# Redesigning a nanobody against a DjlA N-terminal domain-containing protein

The target is the co-chaperone DjlA N-terminal domain-containing protein from Magnetospirillum.

Target sequence: MTPTDLTFDQCKAIAIFAFHMMVADHKAVQAEVRRVDWLEKQLGVEGKIAPAEYFAEPDIALFPDSRSRVALLAELYQVALADGYEHPDEHALLKRLIKAFLLPSITMSALNDWAHRPADSRPPLFEAVPLH

Starting nanobody, numbered sequentially along the chain: EVQLQASGGGLVQAGGSLRLSCAASGSIFGVLPGAWYRQSPGKERELVAKSSVGTTTYADSVKGRFTISNDAAKNTVDLQMNSLKPEDTAVYYCNALFLNIVDTRKILKDVWGQGTQVTVSS

Co-folded model of the target and the binder:
């Protein structure tokens, strides 16, 4: 994950999408909320999202290319797996984004395999996930 | 502090309709996913309807008869109840999650409204 490959607005949107996933099931606890706080630090957007921005879904037009779309989905897959989903693509938000992004099936399969690997054995995202 | 106010209960004959409303007040930035629960005498509180991002969930006993909706501009979560039956008699409670930010940390609060009585006569 490299912030230099993403714009500031893309990083904010990723954090907001992760927040929406975390609250969707009404089971959010302090540990899950802290995961979003931690993600904001990694993305360089900690303290940069106004409270009202959390209540609007980000515009998916912010992710126009395959690389930015894979970056977003990779973060959300990790959030879904941490929240206990065995199949992240069954989460309602992820299902909607995947349908909208129309990435190649080889890309989506590789992303799913990558996200299911233990964190300490994952290769860099774009070495493992073909964009075409 | 965020408070939820439930209203719209009352006495209605079987086959009738009621609309419950749950309004949030206080210093808030919006109502996150909201839900309606009910509790009949001698029974545990049960989920009636839940509105989450992109999905709604209903108890089997109310599917097709009840509709949950929320209005982010008004900070309300409403429950339209049609084709009411005597077994729908209960105290109805609304519930919602709210976001509070302290420094840079997010804190979610699970807030409950006071109940509103719904009585359905045969």
């Amino acid at each position: 994950m490299t912030p230099t490959d993403l714009t500031f607005d893309q990083c904010k949107a990723i954090a907001i999408f992760a927040f929406h996933m975390m609250v969707a099931d009404h089971k959010a606890v302090q540990a899950e909320v802290r995961r979003v706080d931690w993600l904001e630090k990694q993305l360089g957007v900690e303290g940069k999202i106004a409270p009202a921005e959390y209540f609007a879904e980000p515009d998916i037009a912010l992710f126009p290319d395959s690389r930015s779309r894979v970056a977003l989905l990779a973060e959300l897959y990790q959030v879904a797996l941490a929240d206990g989903y065995e199949h992240p693509d069954e989460h309602a938000l992820l299902k909607r984004l995947i349908k909208a992004f129309l990435l190649p099936s080889i890309t989506m399969s590789a992303l799913n395999d990558w996200a299911h690997r233990p964190a300490d054995s994952r290769p860099p995202l774009f070495e493992a996930v073909p964009l075409h | 502090e965020v408070q939820l106010q439930a209203s719209g209960g009352g006495l209605v004959q079987a086959g009738g309709s009621l609309r419950l409303s749950c309004a949030a007040s206080g210093s808030i930035f919006g109502v996150l996913p909201g839900a309606w629960y009910r509790q009949s005498p001698g029974k545990e509180r049960e989920l009636v309807a839940k509105s989450s991002v992109g999905t709604t969930t209903y108890a089997d006993s109310v599917k097709g008869r009840f509709t949950i909706s929320n209005d982010a501009a008004k900070n309300t979560v409403d429950l339209q109840m049609n084709s009411l039956k005597p077994e729908d008699t209960a105290v109805y409670y609304c519930n919602a999650l709210f976001l509070n930010i302290v420094d840079t940390r997010k804190i979610l609060k699970d807030v409950w409204g006071q109940g509103t009585q719904v009585t359905v006569s045969s």

Every structure and effect reported here comes from a computer model of the interface, and nothing has been measured.

Round 1. The nanobody's S52, in CDR2, hydrogen-bonds to the backbone of target A24. Does S52G make binding stronger or weaker? Prediction: neither; it is about equal. Glycine only grazes A24, and the nanobody's L99 loses contact with target F55. The serine's hydrogen bond seems to add little here. The starting design remains the incumbent.

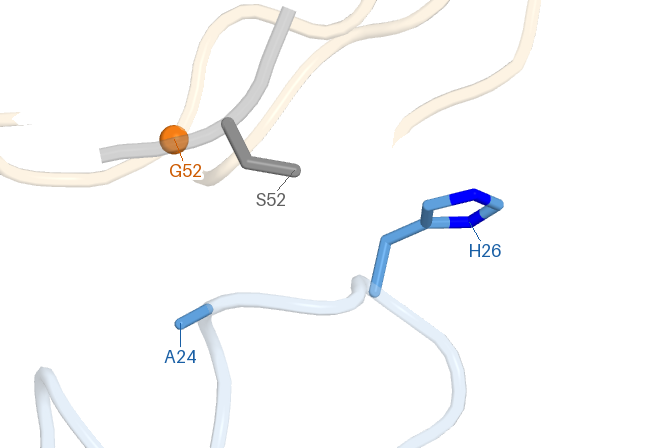
S52G beside target A24 and H26, with the old side chain in gray, the new one in orange and target residues in blue. Each close-up shows one of several predicted models, with close polar atoms joined by dashes; the description keeps to bonds found in a majority of the models.

Round 2. In CDR3, L97 rests against target H26, and L108 against target F19, M22, V23 and V33. Does the L97Y+L108D variant gain or lose affinity? Prediction: it loses a great deal, and the model finds no convincing way to dock it. A charged aspartate is probably a poor match for that hydrophobic patch, though the bulky tyrosine could share the blame. The incumbent stays.

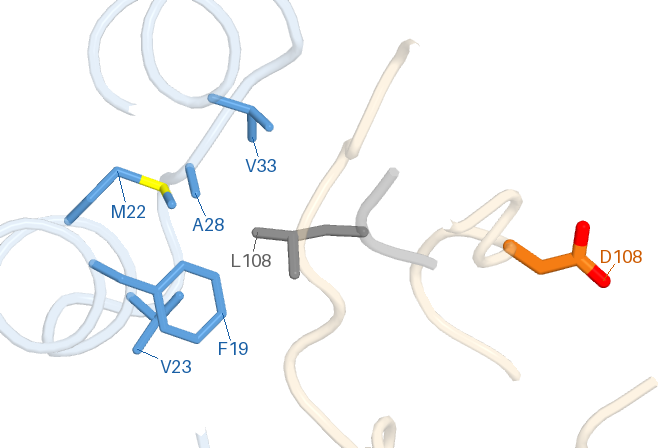
L108D near target F19, M22, V23 and V33, with the variant overlaid on the earlier design's pose.

Round 3. F29, in CDR1, lies against target P51 and F55, while the nanobody's L97 touches target H26. Does F29L+L97T reduce binding? Prediction: yes, it does. The variant has no reliable pose to inspect. Both substitutions shrink a nonpolar side chain, so lost packing is plausible at either site. Neither is kept.

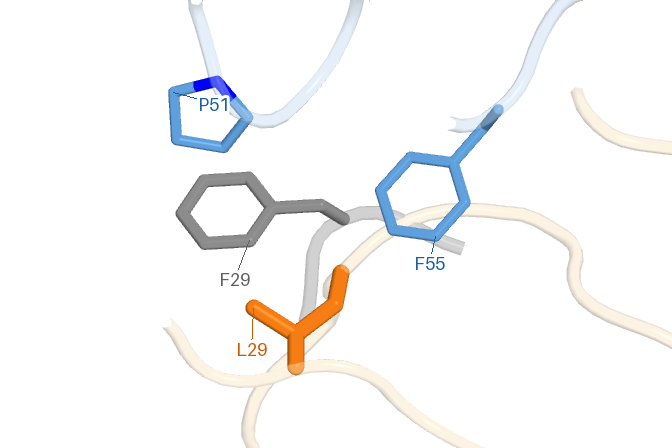
F29L with target P51 and F55.

Round 4. P33, in CDR1, contacts target V23 and H26, and its backbone hydrogen-bonds to H26. Is the P33T variant's binding stronger or weaker? Prediction: much stronger. Threonine sits against H26 and hydrogen-bonds to it, while the neighboring L32 takes over the contact with V23. Its hydroxyl likely suits the polar histidine ring, and removing proline may let the loop settle. The gain comes even though the nanobody's F29 leaves target P51 and F55, and its T104 stops packing against target E46. P33T enters the incumbent.

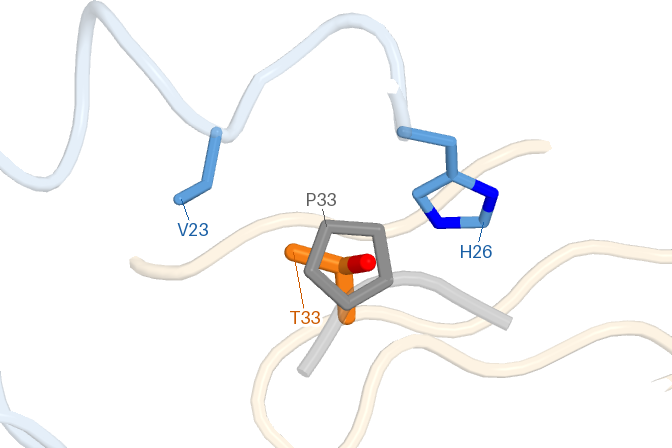
P33T next to target V23 and H26.

Round 5. F98, in CDR3, makes no lasting contact with the target. Does F98L gain or lose affinity? Prediction: it loses affinity. The leucine makes no lasting contact either, but the pose shifts. The nanobody's I101 moves from target P51 and Y54 to F55, its T104 takes up P51 and Y54, and its K106 leaves target F19. The phenylalanine may brace the loop, so it stays.

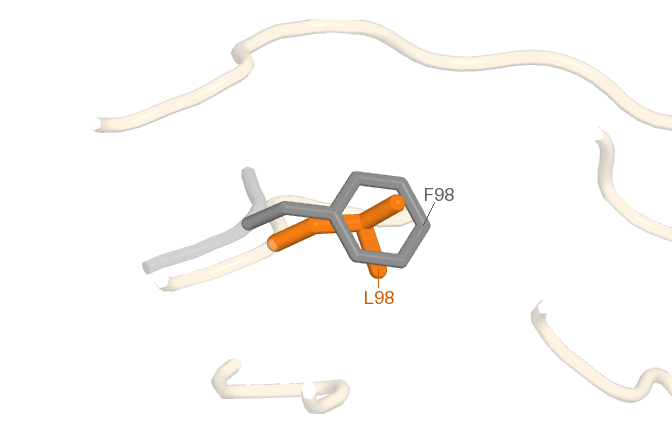
F98L, with no target residue close enough to draw.

Round 6. R105, also in CDR3, has no steady partner on the target. Does R105H reduce binding? Prediction: yes, it reduces it. Histidine finds no partner either, and target V23 merely passes from the nanobody's L32 to its T33. The contacts don't explain the loss, although arginine's positive charge could help at a distance near acidic target D37. The incumbent stands.

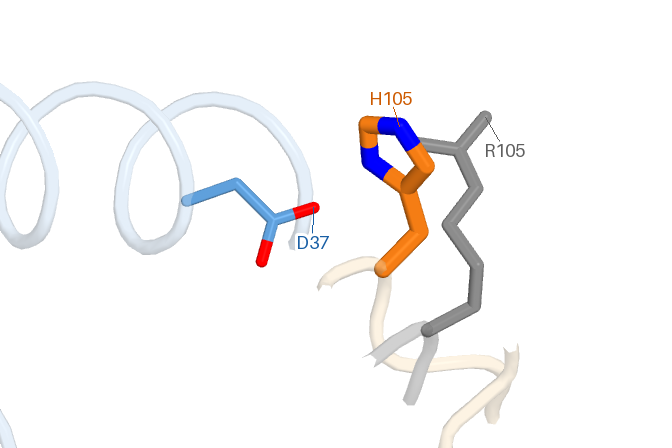
R105H and target D37.

Round 7. In CDR2, S52 now only brushes target A24, and V53 fits against target H20, A56 and E57. Is binding stronger or weaker with S52N+V53F? Prediction: weaker. Asparagine packs against A24 and hydrogen-bonds to its backbone. Phenylalanine keeps H20 but trades A56 and E57 for target V23 and F55. The nanobody's F29 and T104 recover contacts, but its G54 loses a backbone hydrogen bond to target R96. The large ring may displace CDR2, though this pair cannot separate the two effects. Both are dropped.

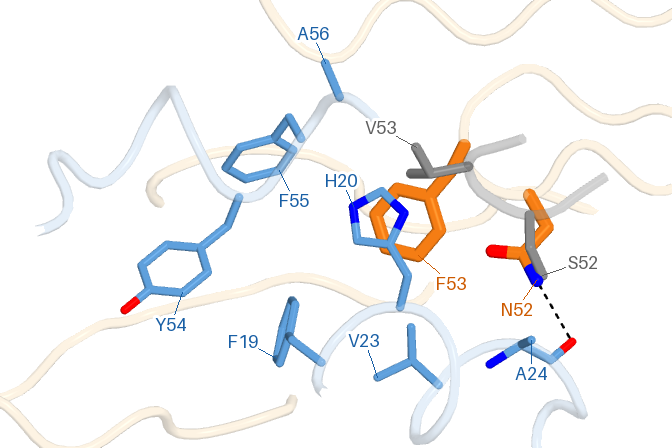
S52N+V53F among target residues including H20, V23, A24, F55 and A56.

Round 8. D103, in CDR3, forms no consistent contact with the target. Does the D103G variant gain or lose affinity? Prediction: it gains affinity. Glycine adds no contact of its own, but the nanobody's L108 now packs against target V23. A more flexible loop may seat better, or it may help to remove negative charge from a loop that faces target D37, E40 and E46. D103G joins P33T in the incumbent.

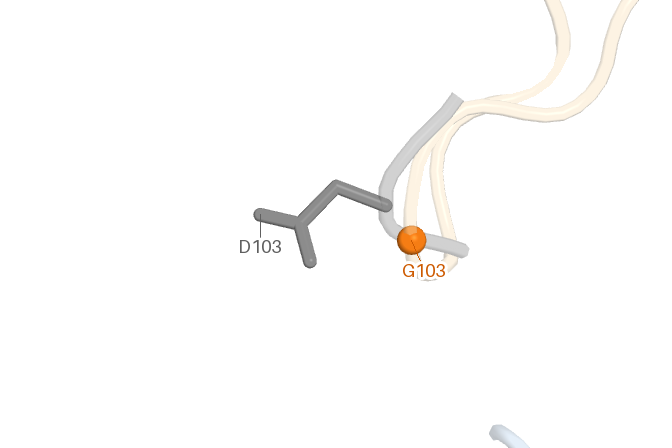
D103G, with no target residue within drawing range.

Round 9. V31, in CDR1, skims target F55, and the nanobody's S52 skims target A24. Does V31S+S52L reduce binding? Prediction: yes. The new serine remains marginal, while leucine reaches target H20, V23 and A24. Meanwhile the nanobody's T33 loses its hydrogen bond and packing with target H26, and its L108 slips off V23. The leucine may be crowding out more valuable contacts, but V31S could also contribute. The incumbent is unchanged.

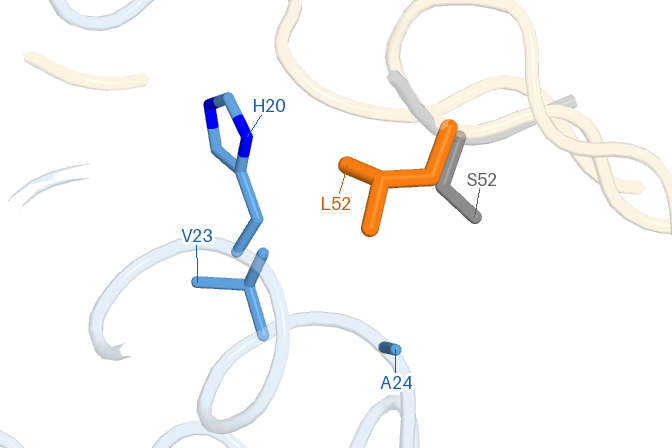
S52L against target H20, V23 and A24.

Round 10. G54, in CDR2, hydrogen-bonds through its backbone to target R96, and the nanobody's L108 covers target F19 and V23. Is G54R+L108D a stronger or weaker binder? Prediction: far weaker, with no dependable pose. One substitution puts a positive charge near R96, and the other again puts a negative charge on a hydrophobic surface. Either could be costly, and neither is carried forward.

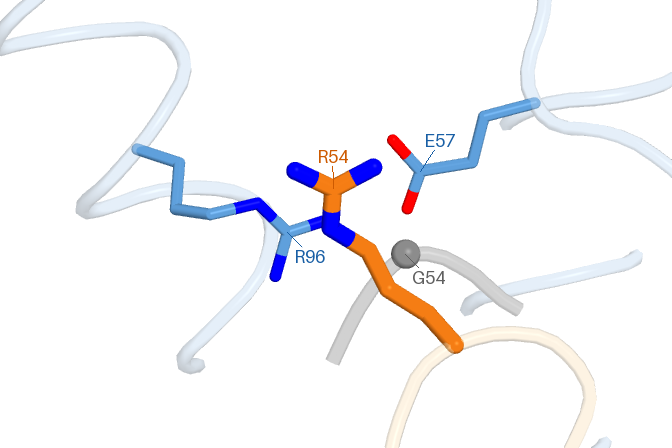
G54R near target E57 and R96.

Round 11. A35, in CDR1, is at the edge of contact with target H26, while the nanobody's L108 lies on target F19 and V23. Does A35Q+L108I gain or lose affinity? Prediction: it loses affinity. Glutamine hydrogen-bonds to H26 and packs against it, but the nanobody's T33 and K50 stop packing there. Isoleucine keeps F19 and swaps V23 for target V33. Contacts also reshuffle elsewhere in CDR1. Glutamine may simply displace the histidine's existing partners, or isoleucine's branched shape may fit less well. The incumbent holds.

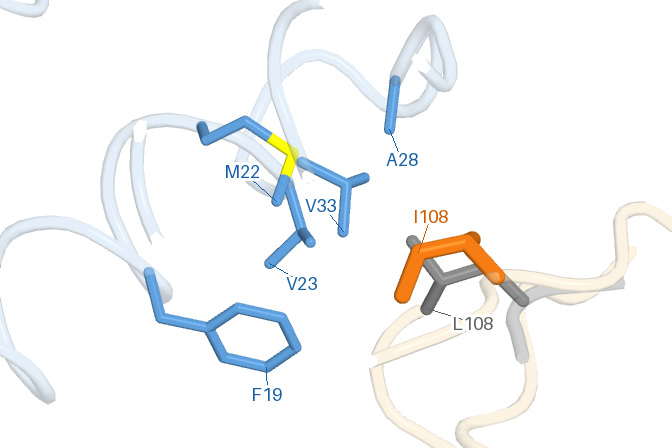
L108I with target F19, M22, V23, A28 and V33.

Round 12. K50, in CDR2, leans on target H26, and the nanobody's L108 on target F19 and V23. Does K50G+L108F reduce binding? Prediction: yes, it lowers it. Glycine hardly reaches H26, though the nanobody's A35 moves in against it. Phenylalanine spreads over target F19, M22, A28 and V33, leaving V23 to the nanobody's T33. Broader coverage may fail to repay the missing lysine, or the ring may itself be a poorer fit. The pair is set aside.

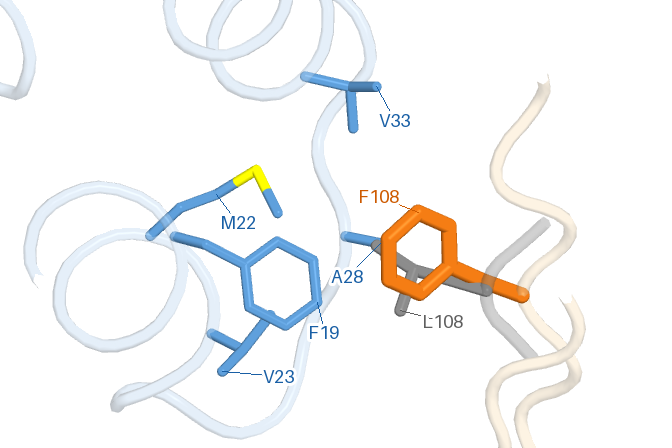
L108F amid target F19, M22, V23, A28 and V33.

Round 13. G30, in CDR1, has only a glancing contact with target F55, as the nanobody's S52 does with target A24. Is binding stronger or weaker with G30K+S52N? Prediction: stronger. Lysine lies against F55, presumably using the nonpolar part of its chain. Asparagine packs against A24 and hydrogen-bonds to its backbone, as in round 7, but now target R96 keeps its bond to the nanobody's G54. Both add contact, and the credit cannot be divided. Both enter the incumbent.

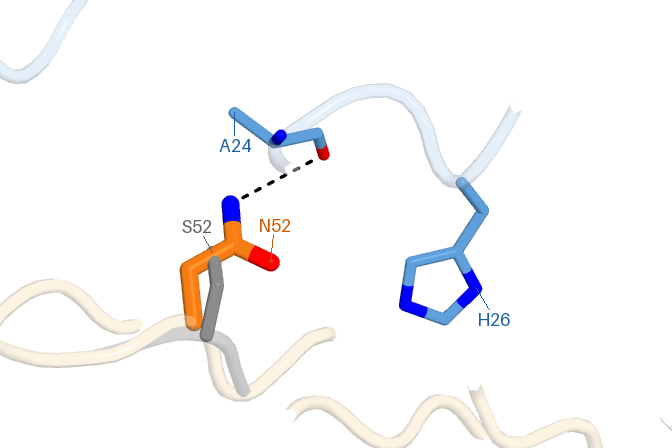
S52N beside target A24 and H26.

Round 14. The nanobody's V53 still nestles against target H20, A56 and E57. Does V53Y gain or lose affinity? Prediction: it loses affinity. Tyrosine contacts target H20, F55 and A56, hydrogen-bonds to the backbone of target Y54, and bonds to target R96 through its own backbone. Yet it gives up E57, and in CDR3, T104 leaves target E46 and L108 leaves target F19. Together with round 7, this suggests that an aromatic ring here disturbs the wider fit. Valine stays.

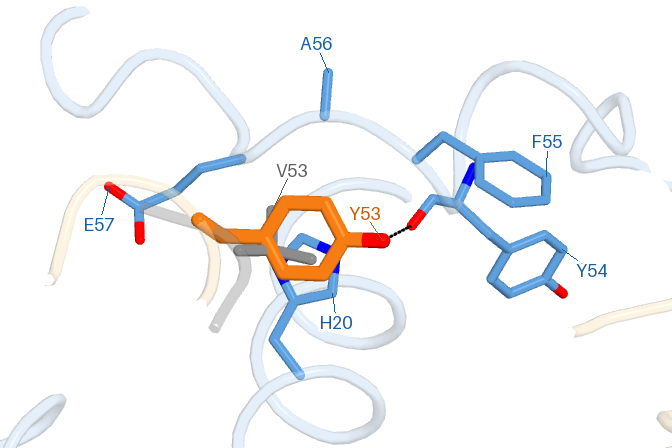
V53Y with target H20, Y54, F55, A56 and E57.

Round 15. The nanobody's L108 now sits on target F19, V23 and A28. Does L108S reduce binding? Prediction: yes, sharply. Serine retains only a faint touch on A28, and the nanobody's L97 and T104 come away from target H26 and E46. This lone substitution suggests that leucine's nonpolar bulk anchors CDR3, which also fits the large predicted losses of both L108D variants. Leucine is retained.

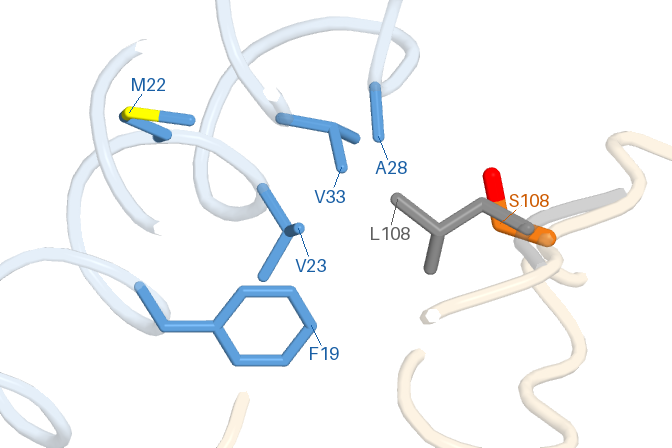
L108S facing target F19, M22, V23, A28 and V33.

Round 16. G34, in CDR1, just grazes target H26, and T104, in CDR3, rests on target E46. Does G34Q+T104N bind more strongly or more weakly? Prediction: much more weakly. Glutamine gains no real hold on H26, and asparagine only skims target E46 and G47. The nanobody's G54 loses its bond to target R96, and its L108 loses target V23. Added bulk in place of glycine may distort CDR1, or threonine's packing may be missed. The incumbent remains.

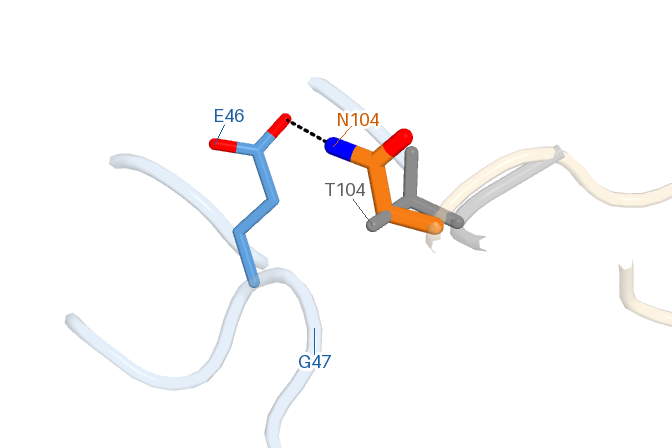
T104N near target E46 and G47.

Round 17. The backbone of the nanobody's G54 hydrogen-bonds to target R96, while D110, in CDR3, is barely within reach of target H26. Does G54S+D110A gain or lose affinity? Prediction: it loses affinity. Serine preserves the backbone bond, and alanine has no stable contact. The nanobody's V53 and T55 pick up packing on target F55 and A92, but hydrogen bonds disappear between its K50 and the target's A24 backbone, and between its T55 and R96. CDR2 may sit best with glycine at 54, although D110A could be responsible instead. Neither is kept.

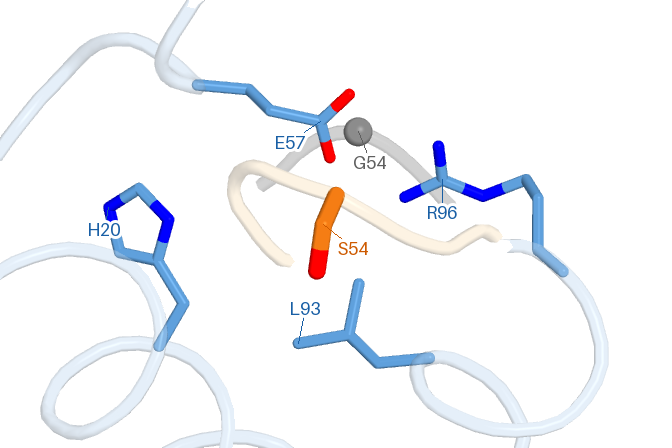
G54S with target H20, E57, L93 and R96.

Round 18. K106, in CDR3, lies along target F19 and Y54 and forms salt bridges with target D37 and E40. Does K106G reduce binding? Prediction: yes, severely, and no credible pose emerges. Lysine probably suits this site twice over, with a nonpolar stem for the aromatic rings and a positive tip for the acids. Glycine offers neither, so the incumbent stays.

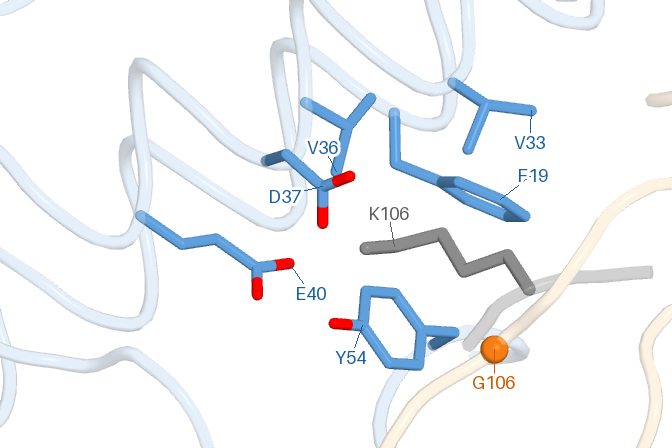
K106G with target F19, D37, E40 and Y54 among the surrounding residues.

The best design overall is G30K+P33T+S52N+D103G. It is predicted to bind far more strongly than the starting nanobody, and its interface is modelled with confidence.

Final sequence: EVQLQASGGGLVQAGGSLRLSCAASGSIFKVLTGAWYRQSPGKERELVAKSNVGTTTYADSVKGRFTISNDAAKNTVDLQMNSLKPEDTAVYYCNALFLNIVGTRKILKDVWGQGTQVTVSS

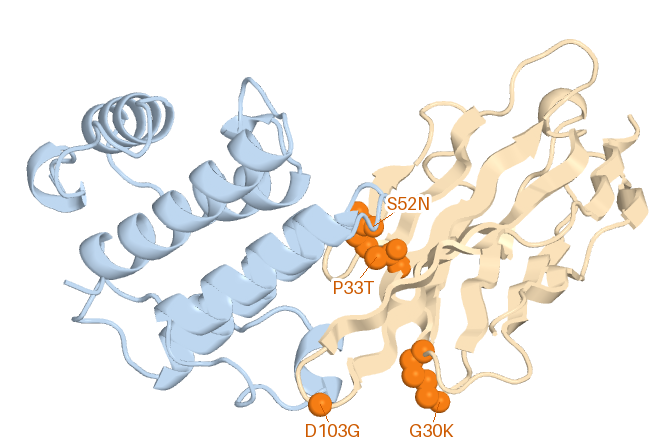
The whole final complex, with the target in pale blue, the nanobody in pale orange and the side chains that differ from the start as orange spheres.

So what does this target want? The predictions favor nonpolar cover for its F19, V23, P51, Y54 and F55, supplied by the nanobody's L32, L99, I101 and L108. The clearest requirements are leucine at binder position 108 and a long, positive side chain at 106 that reaches target D37 and E40. Target H26 favors a small hydrogen-bonding partner, threonine at binder position 33, with the nanobody's K50, N95 and L97 around it.

In CDR2, the predictions favor a compact valine at 53, with G54 and T55 placed to hydrogen-bond to target R96. Asparagine at binder position 52 and lysine at 30 are favored as a pair, meeting target A24 and F55. Among CDR3 residues without steady contacts, glycine is preferred at 103, and F98 and R105 are worth keeping.

The predictions argue against small polar or acidic residues at binder position 108, removing the lysine at 106, and aromatic rings at 53. They also caution against new contacts that come at the expense of the existing hold on target F19, V23, H26 or R96.